# Designing a minibinder against TusC

The target is the sulfurtransferase complex subunit TusC from Candidatus Bathyarchaeota archaeon.

Target sequence: MGETMLIMRKRLIPGGRVEEGLRLSAAMLGMDYMPNVVFVDNGVEILLPDALYKNNLKDYLVVMSEMAGVYVLEESLIERELTLDDLEPSINATVIDSNELAEMAKKCTIITSF

Starting binder sequence: NIYYYSLPLGLSPVESMKKMEKKLQKAIKLNGGKPPKLVILIATDGEITDEEEKKFEKKEKKMNKKLFKIIEKGVLNN

Structure prediction before any mutation:
């Protein structure tokens, strides 16, 4: 399986798509697959300071942001009147635009959307 | 060629990765034995049939047209 991307586009709810997506990305990192994790649309709300109701999910995203990378689509932040400064500071998120997302997708063999 | 499939929720991470690999192999067969440009999986609430996948794909692409246009632009721009 070549380079992968996991896109988090839904709001985080217990037992929902995004929670499973985050668990999958954590497991992939633990197996050294190093997925690209990208937050778009409503998924960007996951990166707000109070959104992660479980400390282990927050700890995972901190580690992911340091080892593989955590990316957030600028358009999605702008649509919600957010900036990088509004996000959880312990998670080292990288803001990307639509052209950068397209270039990242070009390198992937599999993209999974949650 | 870009192939769209579903990924059922409720699987363990190992099972999910096996499904991702199976969908990649299915796409390779459909693409004449060559790696496709991209396989896109969209999470669903459980297993669905191949016919249900086609309807699901069409619905999800319409609902998320902007996102999938960005992704396809990168891949199809050779």
């Amino acid at each position: 399986m070549g380079e992968t991307m996991l896109i988090m586009r839904k709001r985080l709810i217990p037992g929902g798509r995004v929670e499973e997506g985050l668990r999958l990305s954590a497991a992939m990192l633990g197996m050294d697959y190093m997925p690209n994790v990208v937050f778009v649309d409503n998924g960007v709300e996951i990166l707000l300071p109070d959104a992660l109701y479980k400390n282990n999910l927050k700890d995972y995203l901190v580690v992911m942001s340091e080892m593989a990378g955590v990316y957030v689509l600028e358009e999605s932040l702008i649509e919600r009147e957010l900036t990088l400064d509004d996000l959880e500071p312990s998670i080292n998120a990288t803001v990307i635009d639509s052209n950068e997302l397209a270039e990242m997708a070009k390198k992937c063999t599999i993209i999974t959307s949650f | 060629n870009i192939y769209y499939y579903s990924l059922p929720l409720g699987l363990s991470p190992v099972e999910s990765m096996k499904k991702m690999e199976k969908k990649l192999q299915k796409a390779i067969k459909l693409n004449g034995g060559k790696p496709p440009k991209l396989v896109i999986l969209i999470a669903t609430d459980g297993e669905i049939t191949d016919e249900e996948e086609k309807k699901f794909e069409k619905k999800e692409k319409k609902m998320n047209k902007k996102l999938f246009k960005i992704i396809e632009k990168g891949v199809l721009n050779n």

However plausible they seem, all structures and binding effects here are computed predictions, not measurements.

## The first helix and its neighboring loop

Binder P13, in the first helix, rests against target A27. True or false: P13F weakens predicted binding? False; it barely shifts, and the starting sequence remains the working design. The ring adds target M28, M31 and Y33, but nearby contacts disappear, including binder G10's hydrogen bond to target E20, so gains may offset losses.

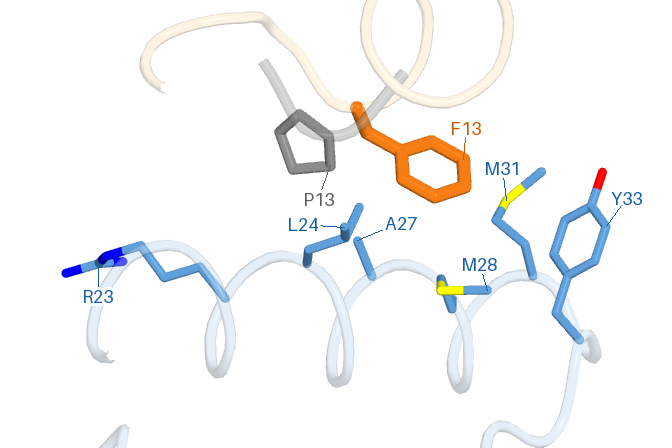
P13F, with the old side chain gray, the new one orange, and target residues including A27, M28, M31 and Y33 blue. Each close-up shows one of several predicted models, with close polar atoms joined by dashes; the description keeps to bonds found in a majority of the models.

Binder L11, in the loop, only grazes target E20. What does L11K do to predicted affinity? It leaves it about the same, and the mutation is set aside. Lysine finds no lasting partner, and an opposite charge in the neighborhood probably counts for little without one.

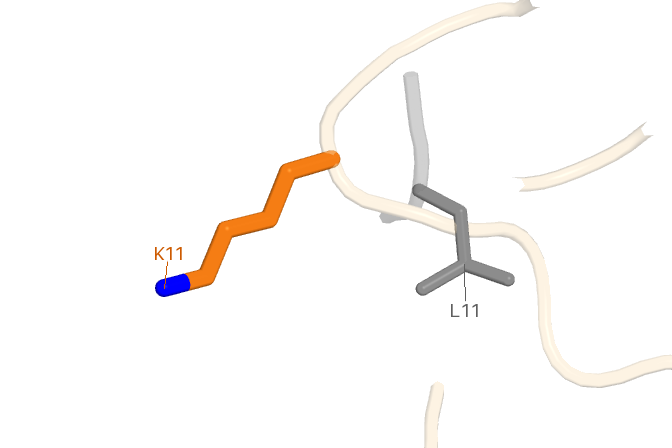
L11K, with no target residue near enough to be drawn.

## The pairing strand and the surfaces on either side

In the binder's third helix, L67 packs against target I7 and V40, while G74 skims target A102 and K106. Is L67A with G74E an upgrade or a downgrade? A predicted downgrade. Glutamate forms a salt bridge with target K106 but sits near the like-charged E103, and alanine loses both of leucine's partners. Lost hydrophobic packing may outweigh the bridge, though either mutation could be responsible.

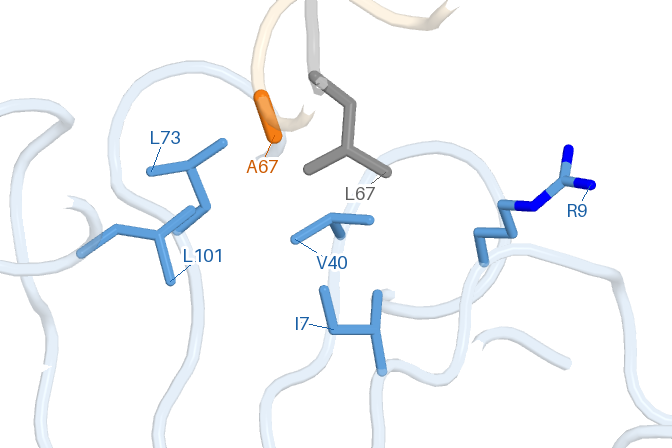
L67A among target I7, R9, V40, L73 and L101.

Binder L41, in the second strand, pairs its backbone with target I111 and S113 and lays its side chain against target I110 and T112. True or false: L41A makes a weaker binder? True, predicted binding weakens. The backbone bonds survive, but both this position and binder L24 lose target I110. Alanine probably leaves too much space unfilled.

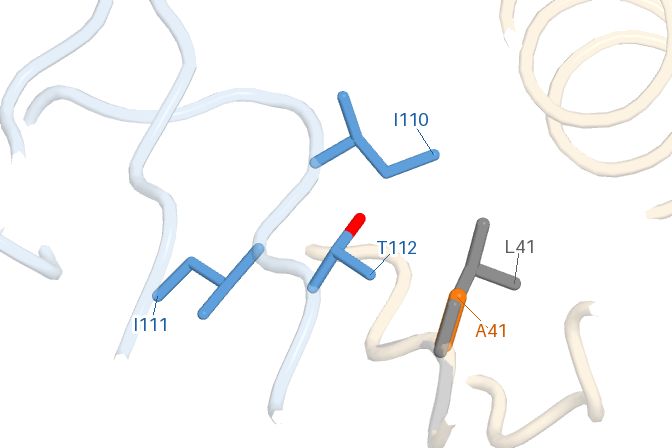
L41A beside target I110, I111 and T112.

Binder M20, in the first helix, touches target M1 and I110. What does M20L do to affinity? It lowers it in the model. Leucine keeps only I110, and binder L41 loses its packing against target I110 and T112. A shorter, branched side chain may disturb how helix and strand fit together.

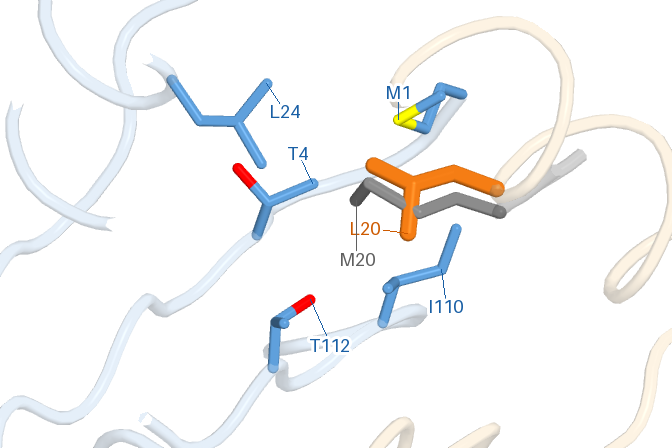
M20L with target M1, T4, L24, I110 and T112.

Binder G10 hydrogen-bonds through its backbone to target E20, while binder M63, in the second helix, has no regular target partner. Is G10E with M63K an upgrade or a downgrade? A predicted upgrade, and this variant becomes the working design. Yet the hydrogen bond goes, glutamate merely brushes target E20, and lysine lies near the like-charged target K10. The contacts do not explain the gain.

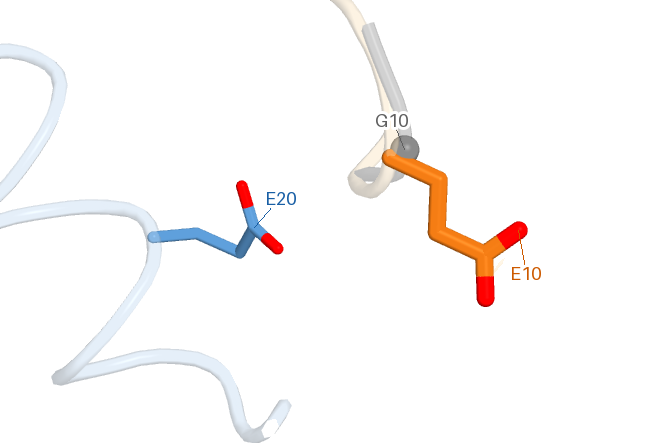
G10E beside target E20.

Binder L38, on the pairing strand, lies against target C108, T109, I110 and I111. True or false: L38A weakens binding? False; predicted binding strengthens, and L38A joins the working design. Alanine hardly reaches target C108 and T109, but binder M17 gains target M1, and binder I71 trades target I111 for I7 and L101. Less bulk here may let the helices settle more comfortably.

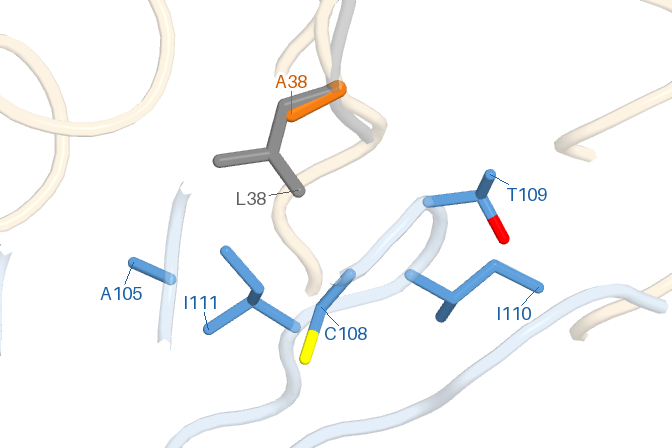
L38A with target A105 and C108 through I111.

Binder A43 pairs with target S113 and touches F114, while binder L67 sits against target I7 and V40. What do A43T and L67Y together do to affinity? They are predicted to lower it. Threonine adds hydrogen bonds to target R17, while tyrosine leaves target I7 and reaches D41 and L73. The ring may suit leucine's hydrophobic site poorly, but its effect cannot be separated from threonine's.

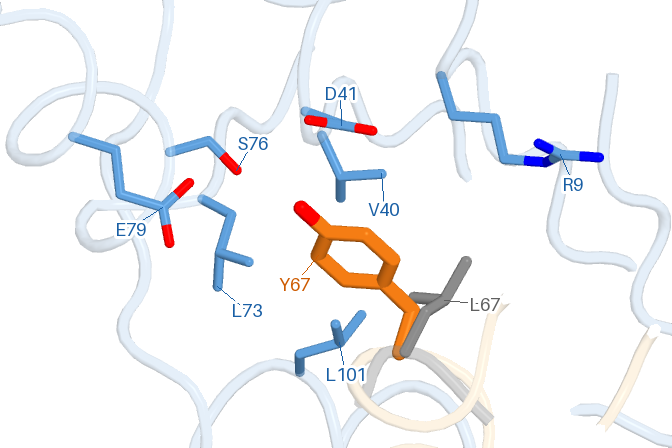
L67Y among target residues including V40, D41 and L73.

Binder I40 lightly touches target I111, and its neighbor L41 packs against target I110 and T112. Is I40M with L41T an upgrade or a downgrade? A large predicted downgrade. Methionine settles against target I111, while threonine keeps the backbone pairing and hydrogen-bonds to target T112 but loses leucine's packing. A small polar group may be a poor substitute for that hydrophobic bulk, although I40M could also contribute.

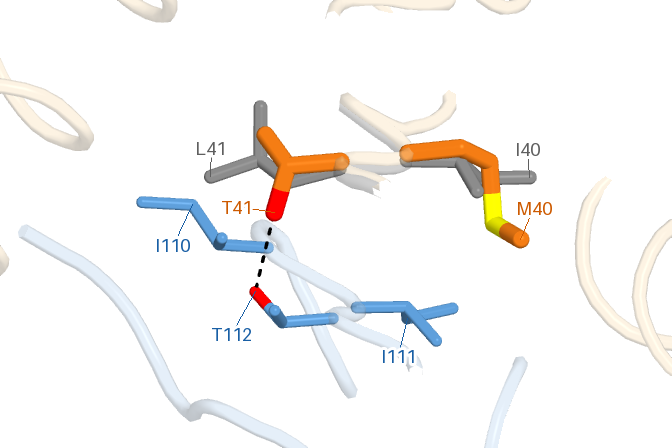
L41T and I40M opposite target I110, I111 and T112.

## The binder's loops and strands near target R9 and R17

In the binder's loops, L9 touches target R17, E20 and F114, and N64 hydrogen-bonds to target R9. True or false: L9Y with N64Q makes a weaker binder? True, according to the prediction. Glutamine retains the hydrogen bond, but tyrosine loses target F114, and binder K66 loses its salt bridge to target E79. New backbone bonds to target R17 apparently fail to compensate.

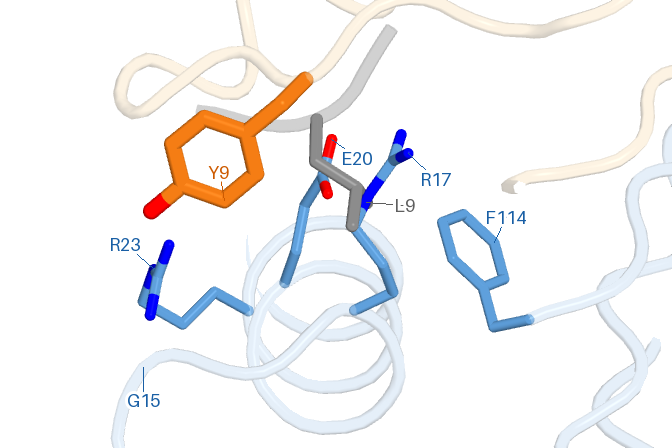
L9Y with target G15, R17, E20, R23 and F114.

Binder L41 still rests against target I110 and T112. What does L41M do to predicted affinity? It leaves it essentially unchanged, and leucine stays. Methionine keeps the backbone pairing and target T112 while losing I110, just as alanine does. Their different outcomes suggest that hydrophobic volume matters more than that particular contact.

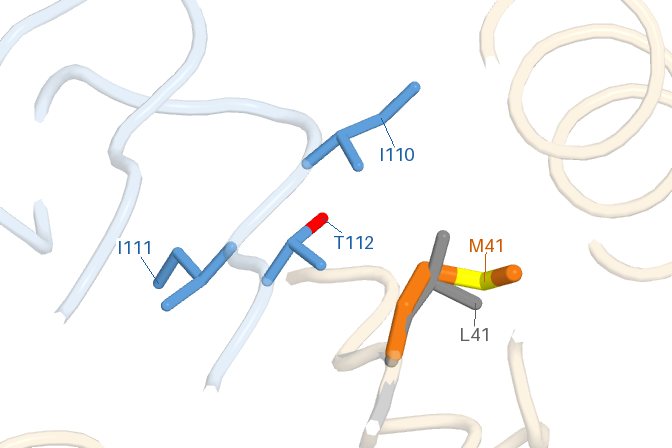
L41M beside target I110, I111 and T112.

Binder E10 only skims target E20, and binder T44, on the pairing strand, has no consistent target contact. Is E10G with T44S an upgrade or a downgrade? A predicted upgrade, and both enter the working design. Glycine recovers its backbone bond to target E20, and binder A43 gains one to target R17, while serine has no steady partner. Glycine's flexibility or the removal of a negative charge near E20 may help, but serine could act indirectly.

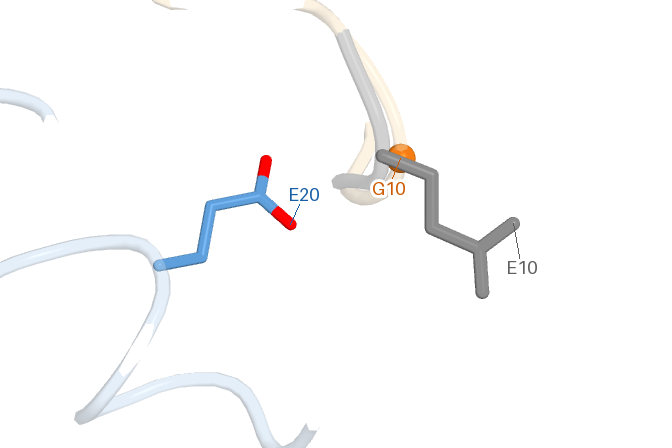
E10G beside target E20.

Binder L41 pairs with the backbone of target I111 and S113, and binder N64 packs and hydrogen-bonds against target R9. True or false: L41P with N64G weakens binding? True; predicted binding is far weaker, and no reliable bound arrangement emerges. Proline lacks the amide hydrogen used in strand pairing, and glycine has no side chain to offer R9, so either could undermine the interface.

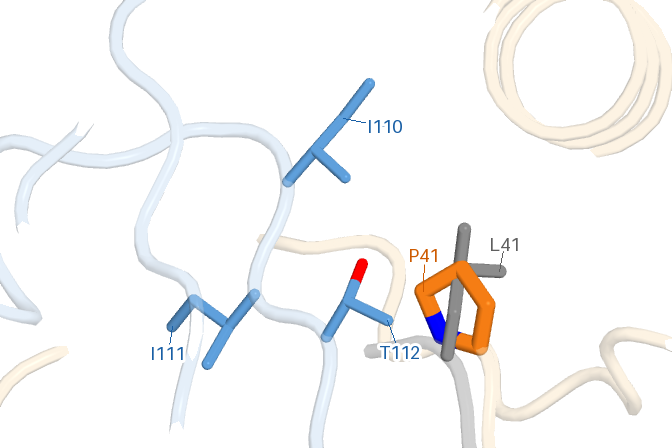
L41P with target I110, I111 and T112.

Binder D45, in the loop after the pairing strand, forms a salt bridge with target R17. What does D45N do to affinity? The prediction hardly moves, so aspartate stays. Asparagine hydrogen-bonds to the same arginine, suggesting that a neutral polar partner is enough here.

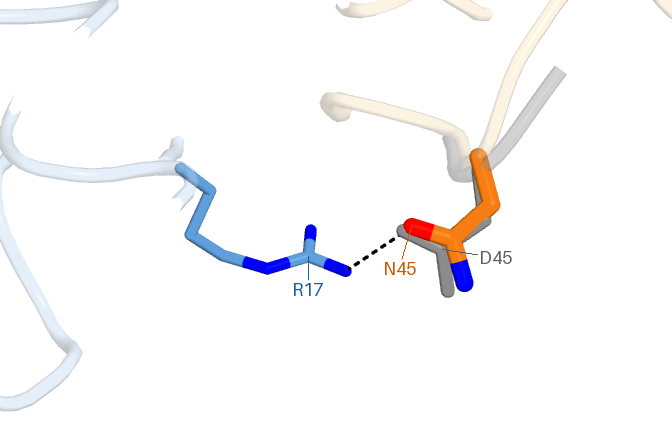
D45N beside target R17.

Binder L7, in the first strand, grazes target T112 and F114, while binder N64 hydrogen-bonds to target R9. Is L7K with N64L an upgrade or a downgrade? A steep downgrade in the model. Leucine touches R9 without the hydrogen bond, lysine makes only glancing contacts, and binder A43 loses its bond to target R17. The cost may come from the lost bonds, from placing a charge in a hydrophobic position, or from both.

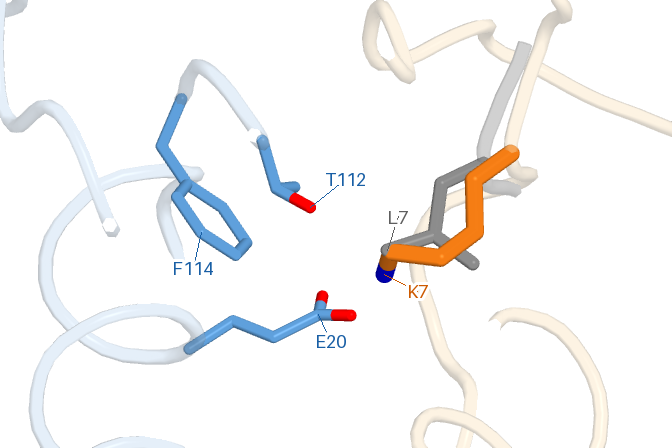
L7K near target E20, T112 and F114.

## Hydrophobic packing along the helices and strand

Binder I70, in the third helix, lies against target S98, L101 and A102, and binder I40 just reaches target I111. True or false: I40M with I70F makes a weaker binder? True, and by a wide predicted margin. Methionine packs against I111, the ring trades target L101 for N99, and binder I71 loses target I7, L101 and A105. Phenylalanine may dislodge the helix, though I40M appears in another badly ranked variant and remains a suspect.

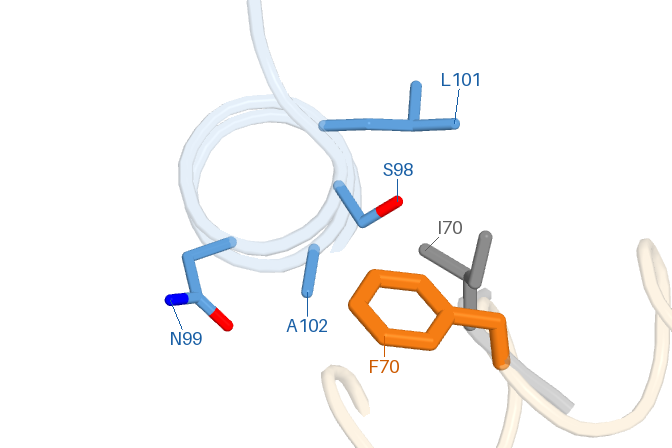
I70F against target S98, N99, L101 and A102.

In the binder's first helix, P13 now touches target L24 and A27, and E21 brushes target M1. What do P13M and E21V do to affinity? They are predicted to lower it sharply. Methionine keeps only A27, valine has no stable target contact, and binder S16 and M17 both lose target L24. The helix may sit less snugly, but the tolerance of P13F cautions against blaming the loss of proline alone.

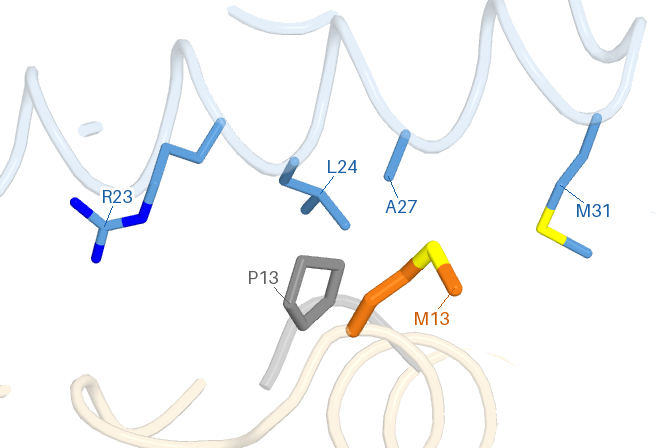
P13M with target R23, L24, A27 and M31.

Binder L9 contacts target R17, E20 and F114, and binder L41 contacts target I110 and T112. Is L9K with L41Y an upgrade or a downgrade? A computed downgrade. Lysine retains only the positively charged R17. Tyrosine keeps leucine's contacts, but binder M20 and L24 lose target I110. Crowding by the ring and poorer loop packing are both plausible causes.

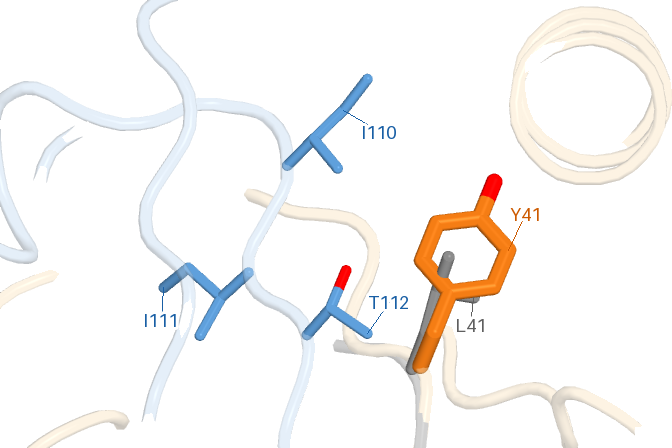
L41Y beside target I110, I111 and T112.

Binder M17 reaches from the first helix to target M1, L24, M28, M31 and Y33, while binder L41 covers target I110 and T112. True or false: M17S with L41V weakens binding? True, predicted binding becomes much weaker. Serine scarcely reaches methionine's patch, and valine keeps the backbone pairing and T112 but loses I110. Shrinking both side chains probably removes too much hydrophobic contact.

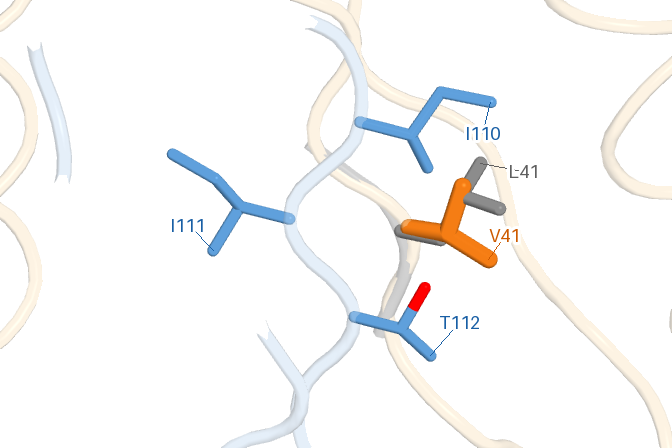
L41V beside target I110, I111 and T112.

## The whole interface

The best design overall is the working design that follows E10G with T44S, and it is predicted to bind far better than the start. It carries L38A, T44S and M63K, with binder position 10 back at glycine.

Final binder sequence: NIYYYSLPLGLSPVESMKKMEKKLQKAIKLNGGKPPKAVILIASDGEITDEEEKKFEKKEKKKNKKLFKIIEKGVLNN

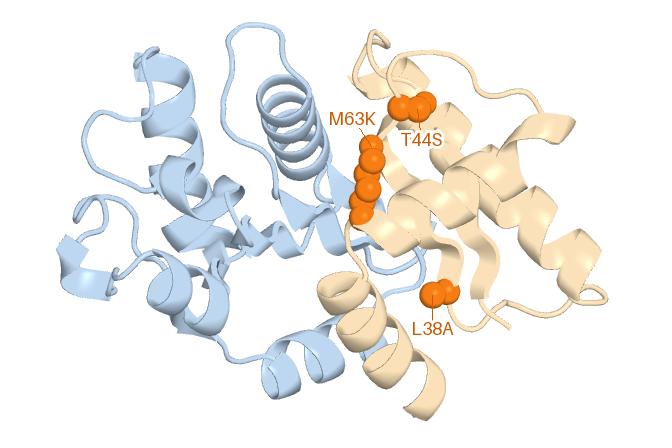
The final complex, with the target pale blue, the binder pale orange, and side chains that differ from the start as orange spheres.

What, then, does TusC want from a binder? The predictions favor a strand whose backbone, at binder V39, L41 and A43, pairs with target T109, I111 and S113. They prefer leucine or methionine at binder position 41, but alanine over leucine at 38, even though leucine touches more of the target.

Around that strand, they favor hydrophobic side chains that fit. Binder M17 covers the patch around target M28 and M31, binder M20 spans target M1 and I110, and binder L9 meets target F114. The aliphatic binder residues L67, I70 and I71 cover target I7, V40 and L101 between them.

The favored loops offer polar partners: binder G10's backbone for target E20, N64 for target R9, and aspartate or asparagine at 45 for target R17. Binder E60 and K66 add salt bridges. Binder S44 and K63 belong to the best design, though neither has a contact that explains a benefit.

The predictions argue against alanine at binder position 41 and leucine at 20. Less certainly, because these mutations come in pairs, they discourage proline, threonine, valine or tyrosine at 41, methionine at 40, aromatic rings at 9, 67 or 70, small residues at 17 or 67, lysine at 7 or 9, and losing the hydrogen bond at 64.